The surface this nanobody covers spans a helical face and the neighbouring strands and loops of an Arm DNA-binding domain-containing protein from Flavobacteriales. It mixes aromatic and aliphatic side chains with charged groups and exposed backbone.

Target sequence: MEIHKLNLLFIISRSRTNKQGLAPINCRLTYKEQRKQFATGLFIKPIHWQNSEQRAHPPNEENNFINTQVSLIQKALFTFYSSKIRNKI

Starting nanobody: QVQLVESGGGLVQAGGSLRLSCAASGSTSSISNMGWYRQAPGKQRDFLAVIFSVGLAAYADSVKGRFTISRDNAKNTAYLQMNSLKVEDTAVYYCAAREYYGLRYSYWGQGTQVTVSS

Co-folded model of the target and the binder:
């Protein structure tokens, strides 16, 4: 059976930064050569987003919450796609 | 503003089930994500589950497989189905909601007591 990898990329929409200086975070996923994107419902100050690390910095209450939510999204998506491979219905 | 009201808590025997509800009212279109937390006496508030606006759900390891979060967008209500309850699940359960415009704090409900007896 061929193994398909799930790839995730969190993208901030800097052009959509609001008056409070917060930009929305989207998640782009690629699976079986198909690319999809969805809004996470999370917002961040663009200067706090470290794109190469795919995390918020520096550590603070706001950024720690963002990083926790990002990790939860990653875990949920990897679990879902592993389940689709394992549970063929 | 958003108000969150929890219901469905109570006393249950170990091994039993409860379904908690969290009804949101007010400016509910501003809500992006909803979640459940709990707090036992003398402990910090613990994350249990979150449901994102796209329907994706995530769980703390301690409740994965026993608890299920769901959301009825038409009713602006989130649910927590709790199965196979243990005495250690005894706590006040809180619903929380995050606004989509990026403020880091969430709206919180008043809490509902869940007591699991052996």
């Amino acid at each position: 059976m061929e193994i398909h990898k799930l790839n995730l990329l969190f993208i901030i929409s800097r052009s959509r930064t609001n008056k409070q200086g917060l930009a929305p975070i989207n998640c782009r996923l690629t699976y079986k050569e198909q690319r999809k994107q969805f809004a996470t419902g999370l917002f961040i100050k663009p200067i706090h987003w470290q794109n190469s690390e795919q995390r918020a910095h520096p550590p603070n209450e706001e950024n720690n919450f963002i990083n926790t939510q990002v990790s939860l999204i990653q875990k949920a998506l990897f679990t879902f796609y592993s389940s689709k491979i394992r549970n063929k219905i | 503003q958003v108000q969150l009201v929890e219901s469905g808590g109570g006393l249950v025997q170990a091994g039993g089930s409860l379904r908690l509800s969290c009804a949101a009212s007010g400016s509910t279109s501003s809500i992006s994500n909803m979640g459940w937390y709990r707090q036992a006496p003398g402990k910090q508030r613990d994350f249990l589950a979150v449901i994102f606006s796209v329907g994706l759900a995530a769980y703390a390891d301690s409740v994965k497989g026993r608890f299920t979060i769901s959301r009825d967008n038409a009713k602006n209500t989130a649910y927590l189905q709790m199965n196979s309850l243990k005495v250690e699940d005894t706590a006040v359960y809180y619903c929380a909601a995050r606004e989509y415009y990026g403020l880091r704090y969430s709206y919180w409900g008043q809490g509902t007591q869940v007591t699991v007896s052996s």

Numbering is sequential along each chain, not an antibody scheme. Every structure and binding effect here is computed, and however believable, none has been measured. Each round alters the working design, the best so far, and is compared with it. Changes always name binder residues.

What follows from V54S + Y100T? V54 in CDR2 rests against the target's F38, and Y100 in CDR3 against its F43.

Prediction: The variant ranks far lower, with no reliable binding pose. Both changes put a small hydroxyl side chain opposite an aromatic ring, which probably sacrifices nonpolar contact, though either could be responsible.

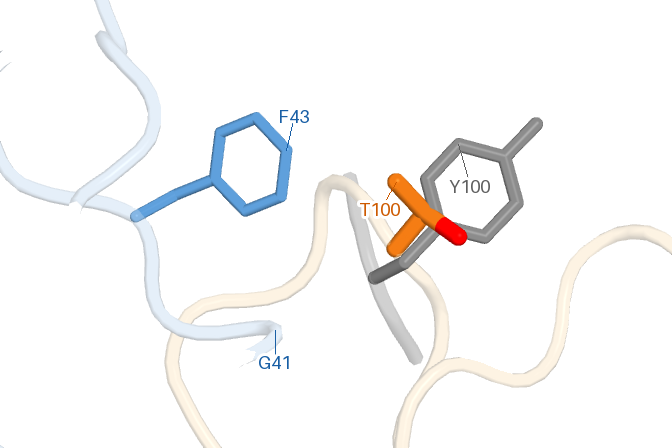
Y100T near target G41 and F43, with the old side chain gray, the new one orange and target residues blue. In every panel, a dashed line is a polar contact in that particular model; the description keeps to bonds found in a majority of the models.

How does F52Y + R104P fare? F52 in CDR2 lies against the target's I73, while R104 in CDR3 contacts its E61 and E62, forming a salt bridge with E61.

Prediction: It underperforms badly in silico, and its placement is uncertain. Proline cannot form the salt bridge and restricts the loop's backbone, making it the likelier cause.

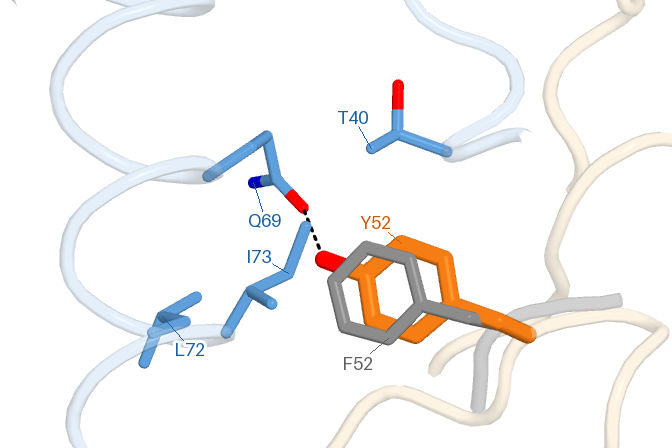
F52Y with target T40, Q69, L72 and I73.

What about more aromatic bulk in CDR3, with Y100W + G102F? Y100 leans on the target's F43, which G102 only grazes.

Prediction: Predicted affinity decreases sharply, and no dependable pose emerges. The larger rings may crowd the loop, or the loop may need a backbone shape that glycine adopts easily.

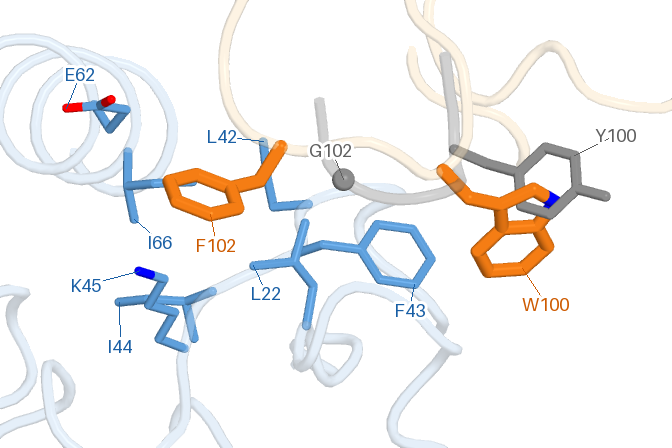
Y100W + G102F near target L22, F43, K45 and E62.

Suppose F52Y + Y100R is made instead, again replacing the rings that meet the target's I73 and F43?

Prediction: This pair ranks higher and becomes the working design. Y52 keeps the I73 contact and hydrogen-bonds to the target's Q69. R100 only brushes target G41 and F43, and binder N33 loses its hydrogen bond to the backbone of target T40. The added hydroxyl is a plausible source of the gain, since it reaches a polar partner while the ring stays in place, but neither change is tested alone.

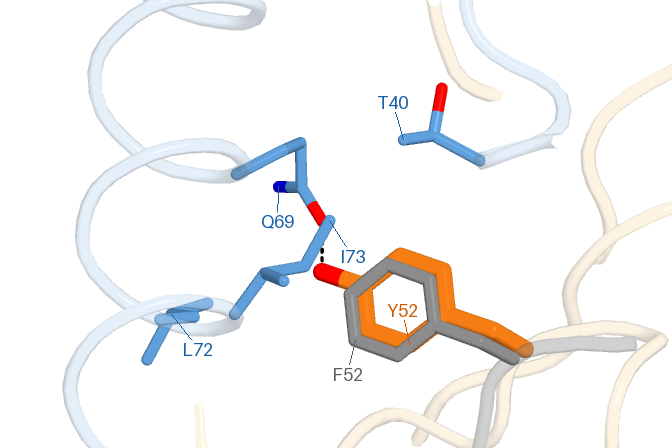
F52Y beside target Q69 and I73, with T40 and L72 nearby.

What does A57I + L103R do? A57 in CDR2 scarcely reaches the target's A76, and L103 in CDR3 sits against its L22 and E62.

Prediction: The pair is expected to hurt greatly, leaving no trustworthy pose. A bulky, branched residue at 57 might disturb CDR2, but its effect cannot be separated from the arginine's.

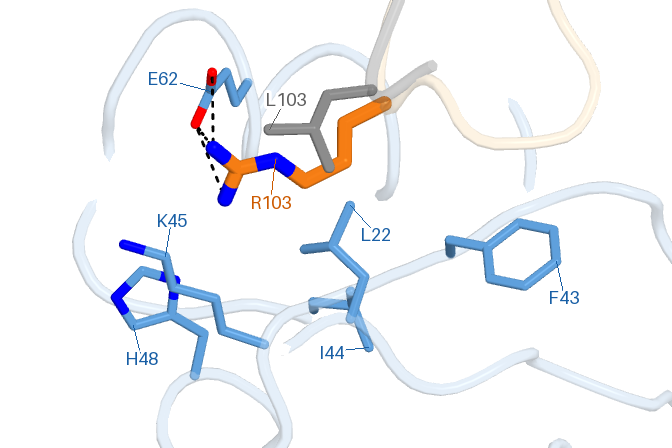
L103R among target L22, F43, K45 and E62.

Does the shape of a side chain matter in L56I + Y59I? In CDR2, L56 nestles against the target's I73, A76 and L77, while Y59 skims its L72.

Prediction: The variant ranks lower. I56 meets F38 and L77 but leaves I73 and A76, and I59 makes no lasting contact. Binder S32 gains a hydrogen bond to the backbone of target G41, evidently too little to compensate. Isoleucine branches closer to the backbone than leucine and may fit this patch less well.

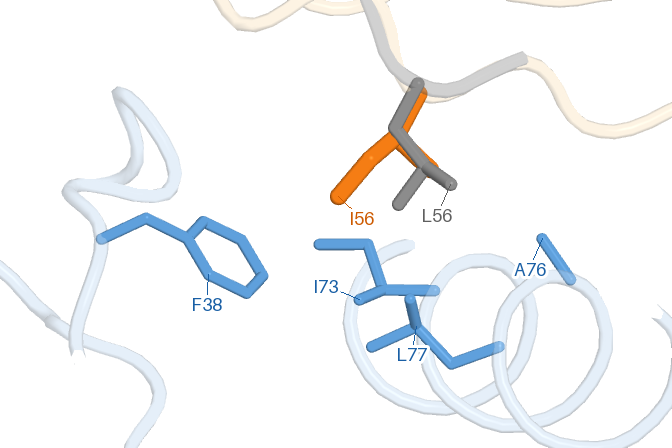
L56I with target F38, I73, A76 and L77.

And L56M + R98Y? L56 covers the target's I73, A76 and L77, while R98 in CDR3 touches its L42 and F65 and hydrogen-bonds to its G41 backbone.

Prediction: Predicted affinity increases, and both changes are carried forward. M56 contacts F38, I73 and L77. Y98 spreads across G41, L42, F43 and F65 and hydrogen-bonds to the F43 backbone. In CDR1, S32 and N33 regain their bonds to the target backbone. An uncharged ring may suit this largely nonpolar patch better than arginine, although methionine could share the credit.

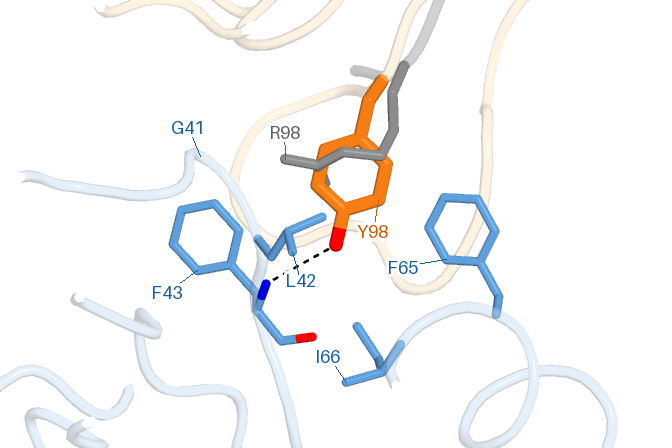
R98Y with target G41, L42, F43 and F65.

What happens when CDR3 takes Y98P + Y101L + G102I? Y98 spans the target's G41, L42, F43 and F65. Y101 contacts its N18, L22 and F43 and hydrogen-bonds to its R16 backbone, and G102 grazes F43.

Prediction: The variant falls far below the working design in rank. P98 keeps only F65, L101 makes glancing contacts, and I102 finds no steady partner. The CDR1 hydrogen bonds also go, despite some gains elsewhere. Losing both rings while stiffening the loop probably spoils its fit.

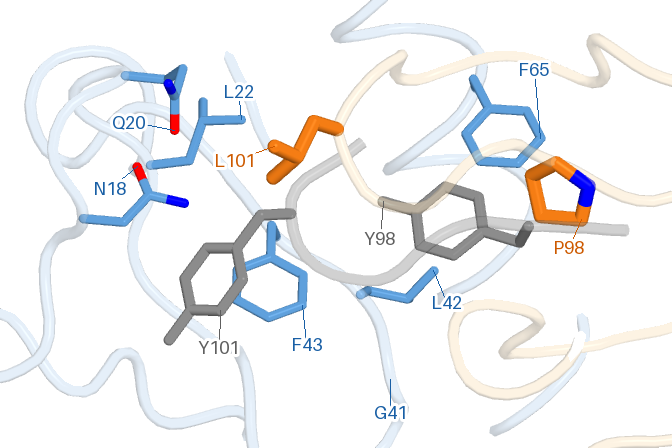
Y101L + Y98P with target N18, L22, F43 and F65.

How about Y101M + L103R + Y105F, also in CDR3? Y101 lies against the target's N18, L22 and F43, L103 against its L22 and E62, and Y105 against its F65.

Prediction: The computed complex is unreliable and ranks much lower. Methionine lacks the ring and hydroxyl of Y101, a possible cause, but the other changes cannot be ruled out.

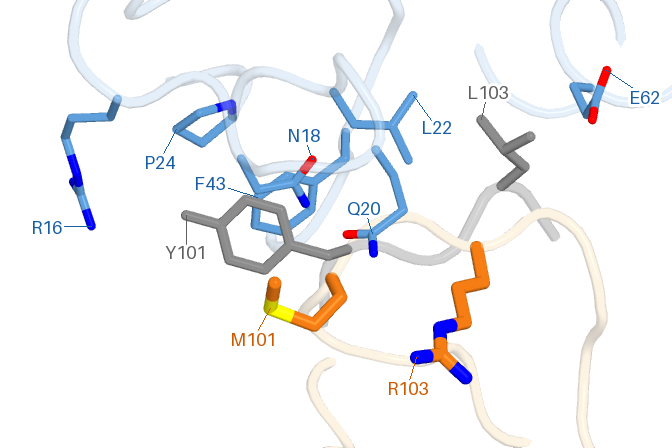
Y101M + L103R near target R16, N18, L22, F43 and E62.

What comes of M56L + L103R? M56 touches the target's F38, I73 and L77, and L103 its L22 and E62.

Prediction: The ranking is essentially level, so the working design stays. L56 trades F38 for A76, and R103 holds E62 but not L22. Binder Y98 loses target F43, and Y101 loses L22. Arginine at 103 is thus tolerated here, suggesting that its companions contributed to the earlier losses.

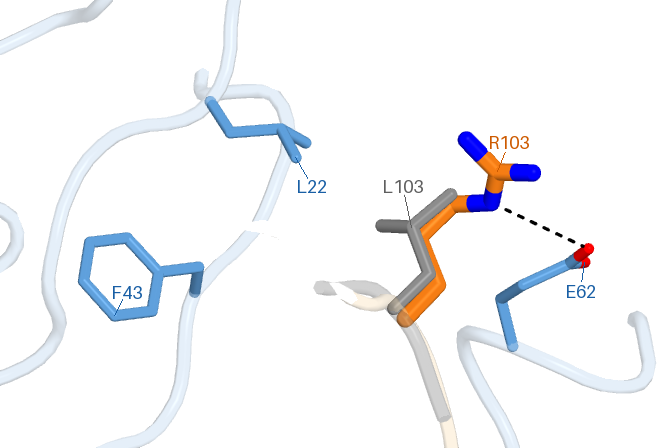
L103R with target L22, F43 and E62.

Where does Y59I + Y98S lead? Y59 only skims the target's L72, whereas Y98 covers its G41, L42, F43 and F65.

Prediction: A large decrease in affinity is predicted. Neither new residue keeps a steady contact, binder S32 leaves target G41, and R100 leaves F43. Serine is probably too short to reach the nonpolar patch, though Y59I has also appeared in another lower-ranked variant.

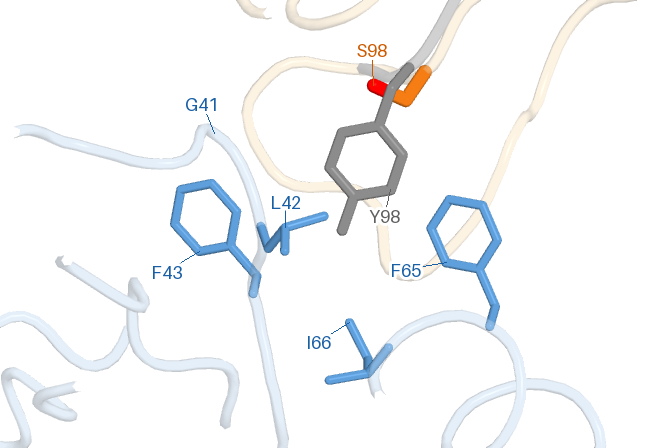
Y98S with target G41, L42, F43 and F65.

What if the side chains shrink, as in N33G + Y52A? N33 touches the target's G41 and hydrogen-bonds to its T40 backbone, while Y52 engages its Q69 and I73.

Prediction: This underperforms by a wide margin in silico, without a credible pose. Removing both side chains likely leaves a gap and unmatched polar groups on the target.

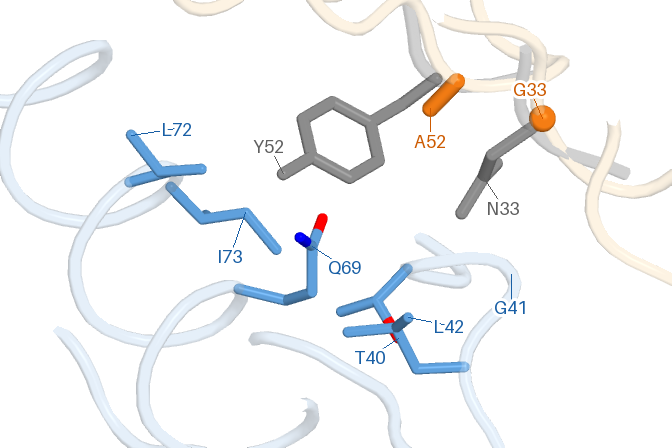
Y52A + N33G, laid onto the earlier design's pose, with target T40, G41, Q69 and I73.

How do the nonpolar swaps V54M + L103V compare? V54 meets the target's F38, and L103 its L22 and E62.

Prediction: They are expected to hurt considerably. Both new residues keep the same partners, although binder Y98 loses target F43 and Y101 loses L22. Those losses also occurred in the level-ranking M56L + L103R variant, so the contacts do not explain this drop.

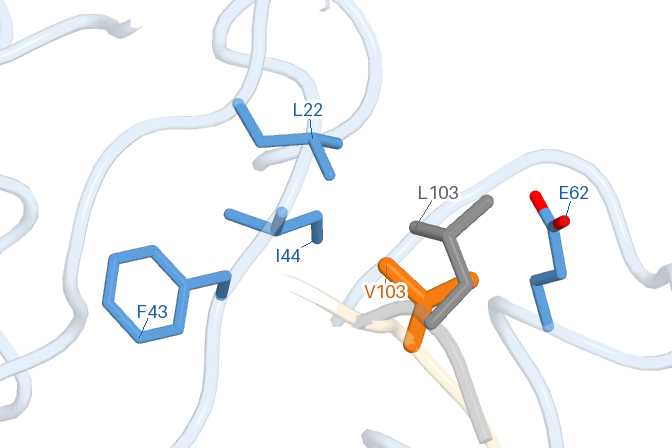
L103V with target L22, F43, I44 and E62.

What is the effect of M56L + Y98L + L103R? M56 contacts the target's F38, I73 and L77, Y98 its G41, L42, F43 and F65, and L103 its L22 and E62.

Prediction: The trio outperforms in silico and becomes the working design. L56 covers F38, I73, A76 and L77, while L98 touches only F65. R103 lies along L22, F43 and E62, though close to the target's similarly charged K45. Binder S32 leaves target G41, and R100 leaves F43.

Since M56L + L103R alone was level, Y98L makes the difference in this setting. Perhaps the smaller leucine lets the loop settle so that R103 reaches F43. A residue can touch less of the target and still improve the prediction.

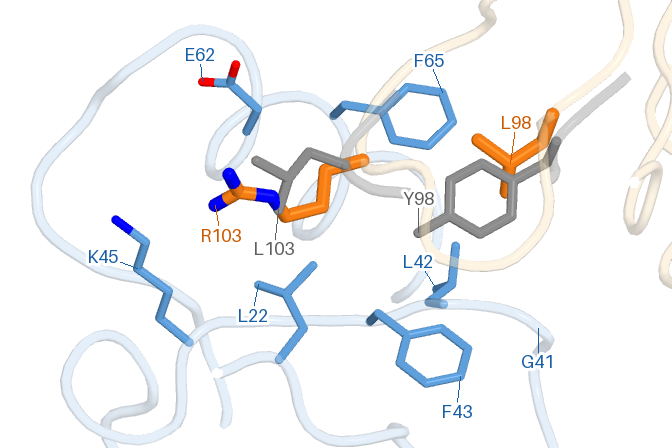
L103R + Y98L with target L22, F43, K45, E62 and F65.

What does CDR2 make of Y52S + V54P? Y52 hydrogen-bonds to the target's Q69 and leans on its I73, and V54 rests on its F38.

Prediction: The ranking drops steeply, and the pose is in doubt. Serine offers a hydroxyl without tyrosine's reach or ring, and proline may distort the loop.

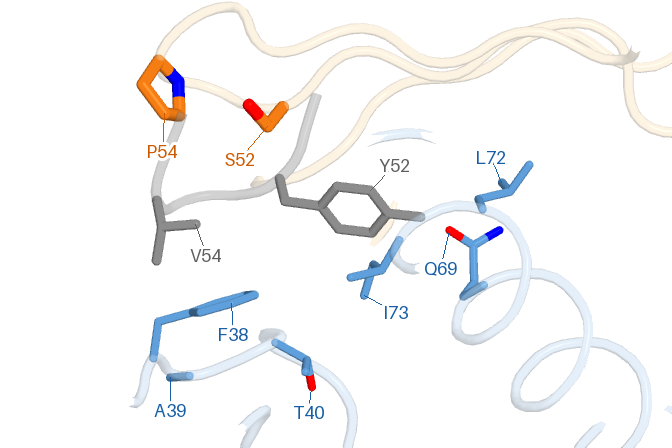
Y52S + V54P with target F38, T40, Q69 and I73.

How does A58S + G102L turn out? A58 in CDR2 sits against the target's L72, and G102 lightly touches its F43.

Prediction: Predicted affinity decreases. S58 keeps L72 and hydrogen-bonds to its backbone, binder S32 and Y52 gain backbone hydrogen bonds, and R103 moves away from target K45. L102 has no stable contact. These mostly attractive shifts do not explain the loss, which may come from replacing glycine in the loop.

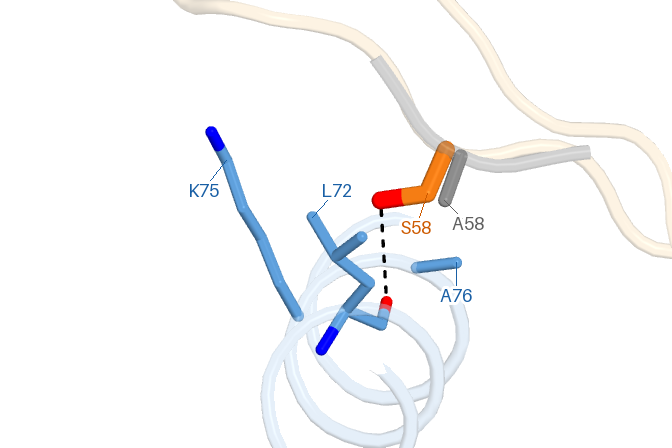
A58S with target L72, K75 and A76.

And A58E + G102Y, at the same positions facing the target's L72 and F43?

Prediction: This variant ranks far lower and cannot be placed with confidence. Glutamate brings a charge against a nonpolar helix surface, and tyrosine again removes the glycine. Either could be costly.

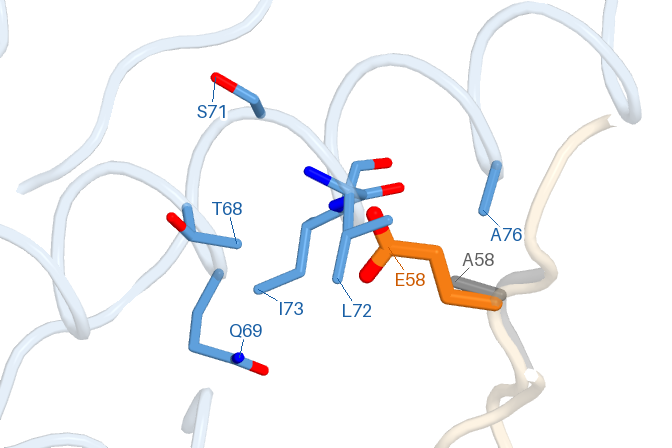
A58E, laid onto the earlier design's pose, with target Q69, L72, I73 and A76.

What about A57T + S106T? A57 only brushes the target's A76, and S106 in CDR3 has no regular contact.

Prediction: Predicted affinity is about unchanged, and the changes are not kept. T57 still brushes A76 and T106 still has no steady partner, so modest substitutions at these margins seem to matter little.

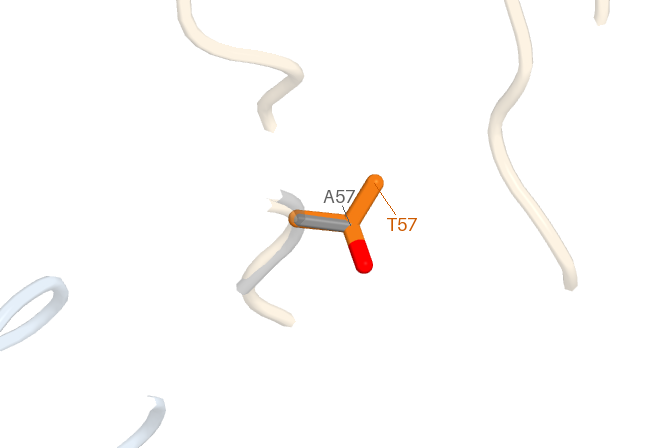
A57T, with no target residue close enough to be drawn.

What results from Y52R + Y101F + R103W? Y52 engages the target's Q69 and I73, Y101 its F43, and R103 its L22, F43 and E62, with K45 nearby.

Prediction: The combination underperforms heavily in silico. R52 keeps Q69 and I73 and adds a hydrogen bond to the T40 backbone. F101, however, makes only light contacts, and W103 lies against E61 and E62, away from L22 and F43. The weakened hold around F43 is a plausible cause.

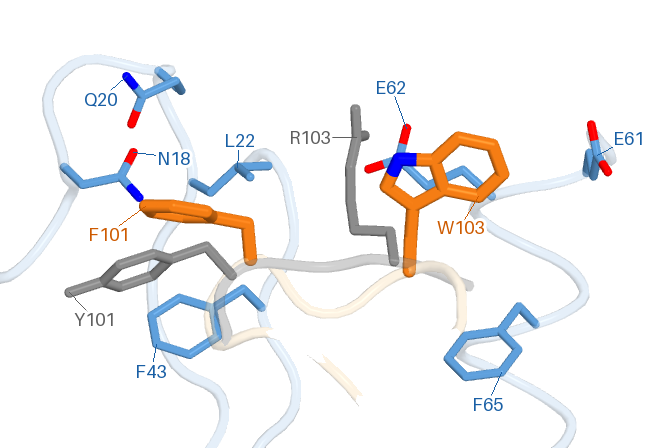
R103W + Y101F with target L22, F43, E61 and E62.

The best design overall comes from M56L + Y98L + L103R. It differs from the start by F52Y + R98L + Y100R + L103R, ranks far higher, and has a confidently modelled interface.

Final nanobody: QVQLVESGGGLVQAGGSLRLSCAASGSTSSISNMGWYRQAPGKQRDFLAVIYSVGLAAYADSVKGRFTISRDNAKNTAYLQMNSLKVEDTAVYYCAALERYGRRYSYWGQGTQVTVSS

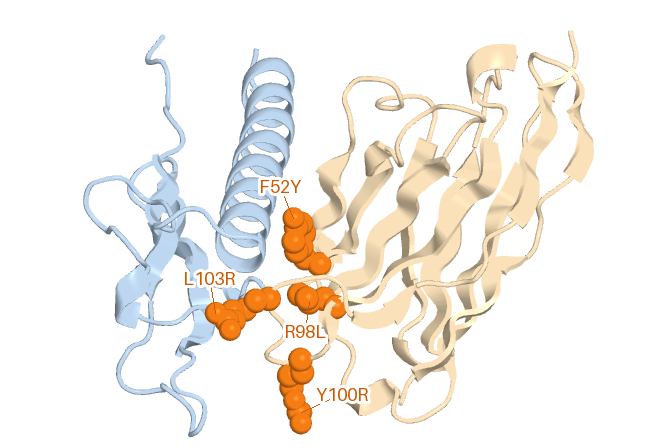
The whole final complex, with the target pale blue, the binder pale orange and side chains that differ from the start as orange spheres.

For this target, the predictions favor nonpolar cover of the helix and adjacent strand. Binder F47 and a small A58 meet target L72, V54 meets F38, and L56 spans F38, I73, A76 and L77, with methionine a workable alternative at 56. Tyrosine at 52 supplies both a ring for I73 and a hydroxyl for Q69. In CDR3, L98 and Y105 cover target F65, while Y101 and the long side chain of R103 cover F43. R100 is carried along without a notable final contact.

The favored polar pairings are binder N33 with the target's T40 backbone, D61 with K75, and R104 with E61. The predictions argue against replacing G102 or V54, shrinking Y52, losing Y101, placing serine at 98, or putting proline at the loop positions tried. These warnings all come from combined changes, so they identify risks without assigning blame to any single residue.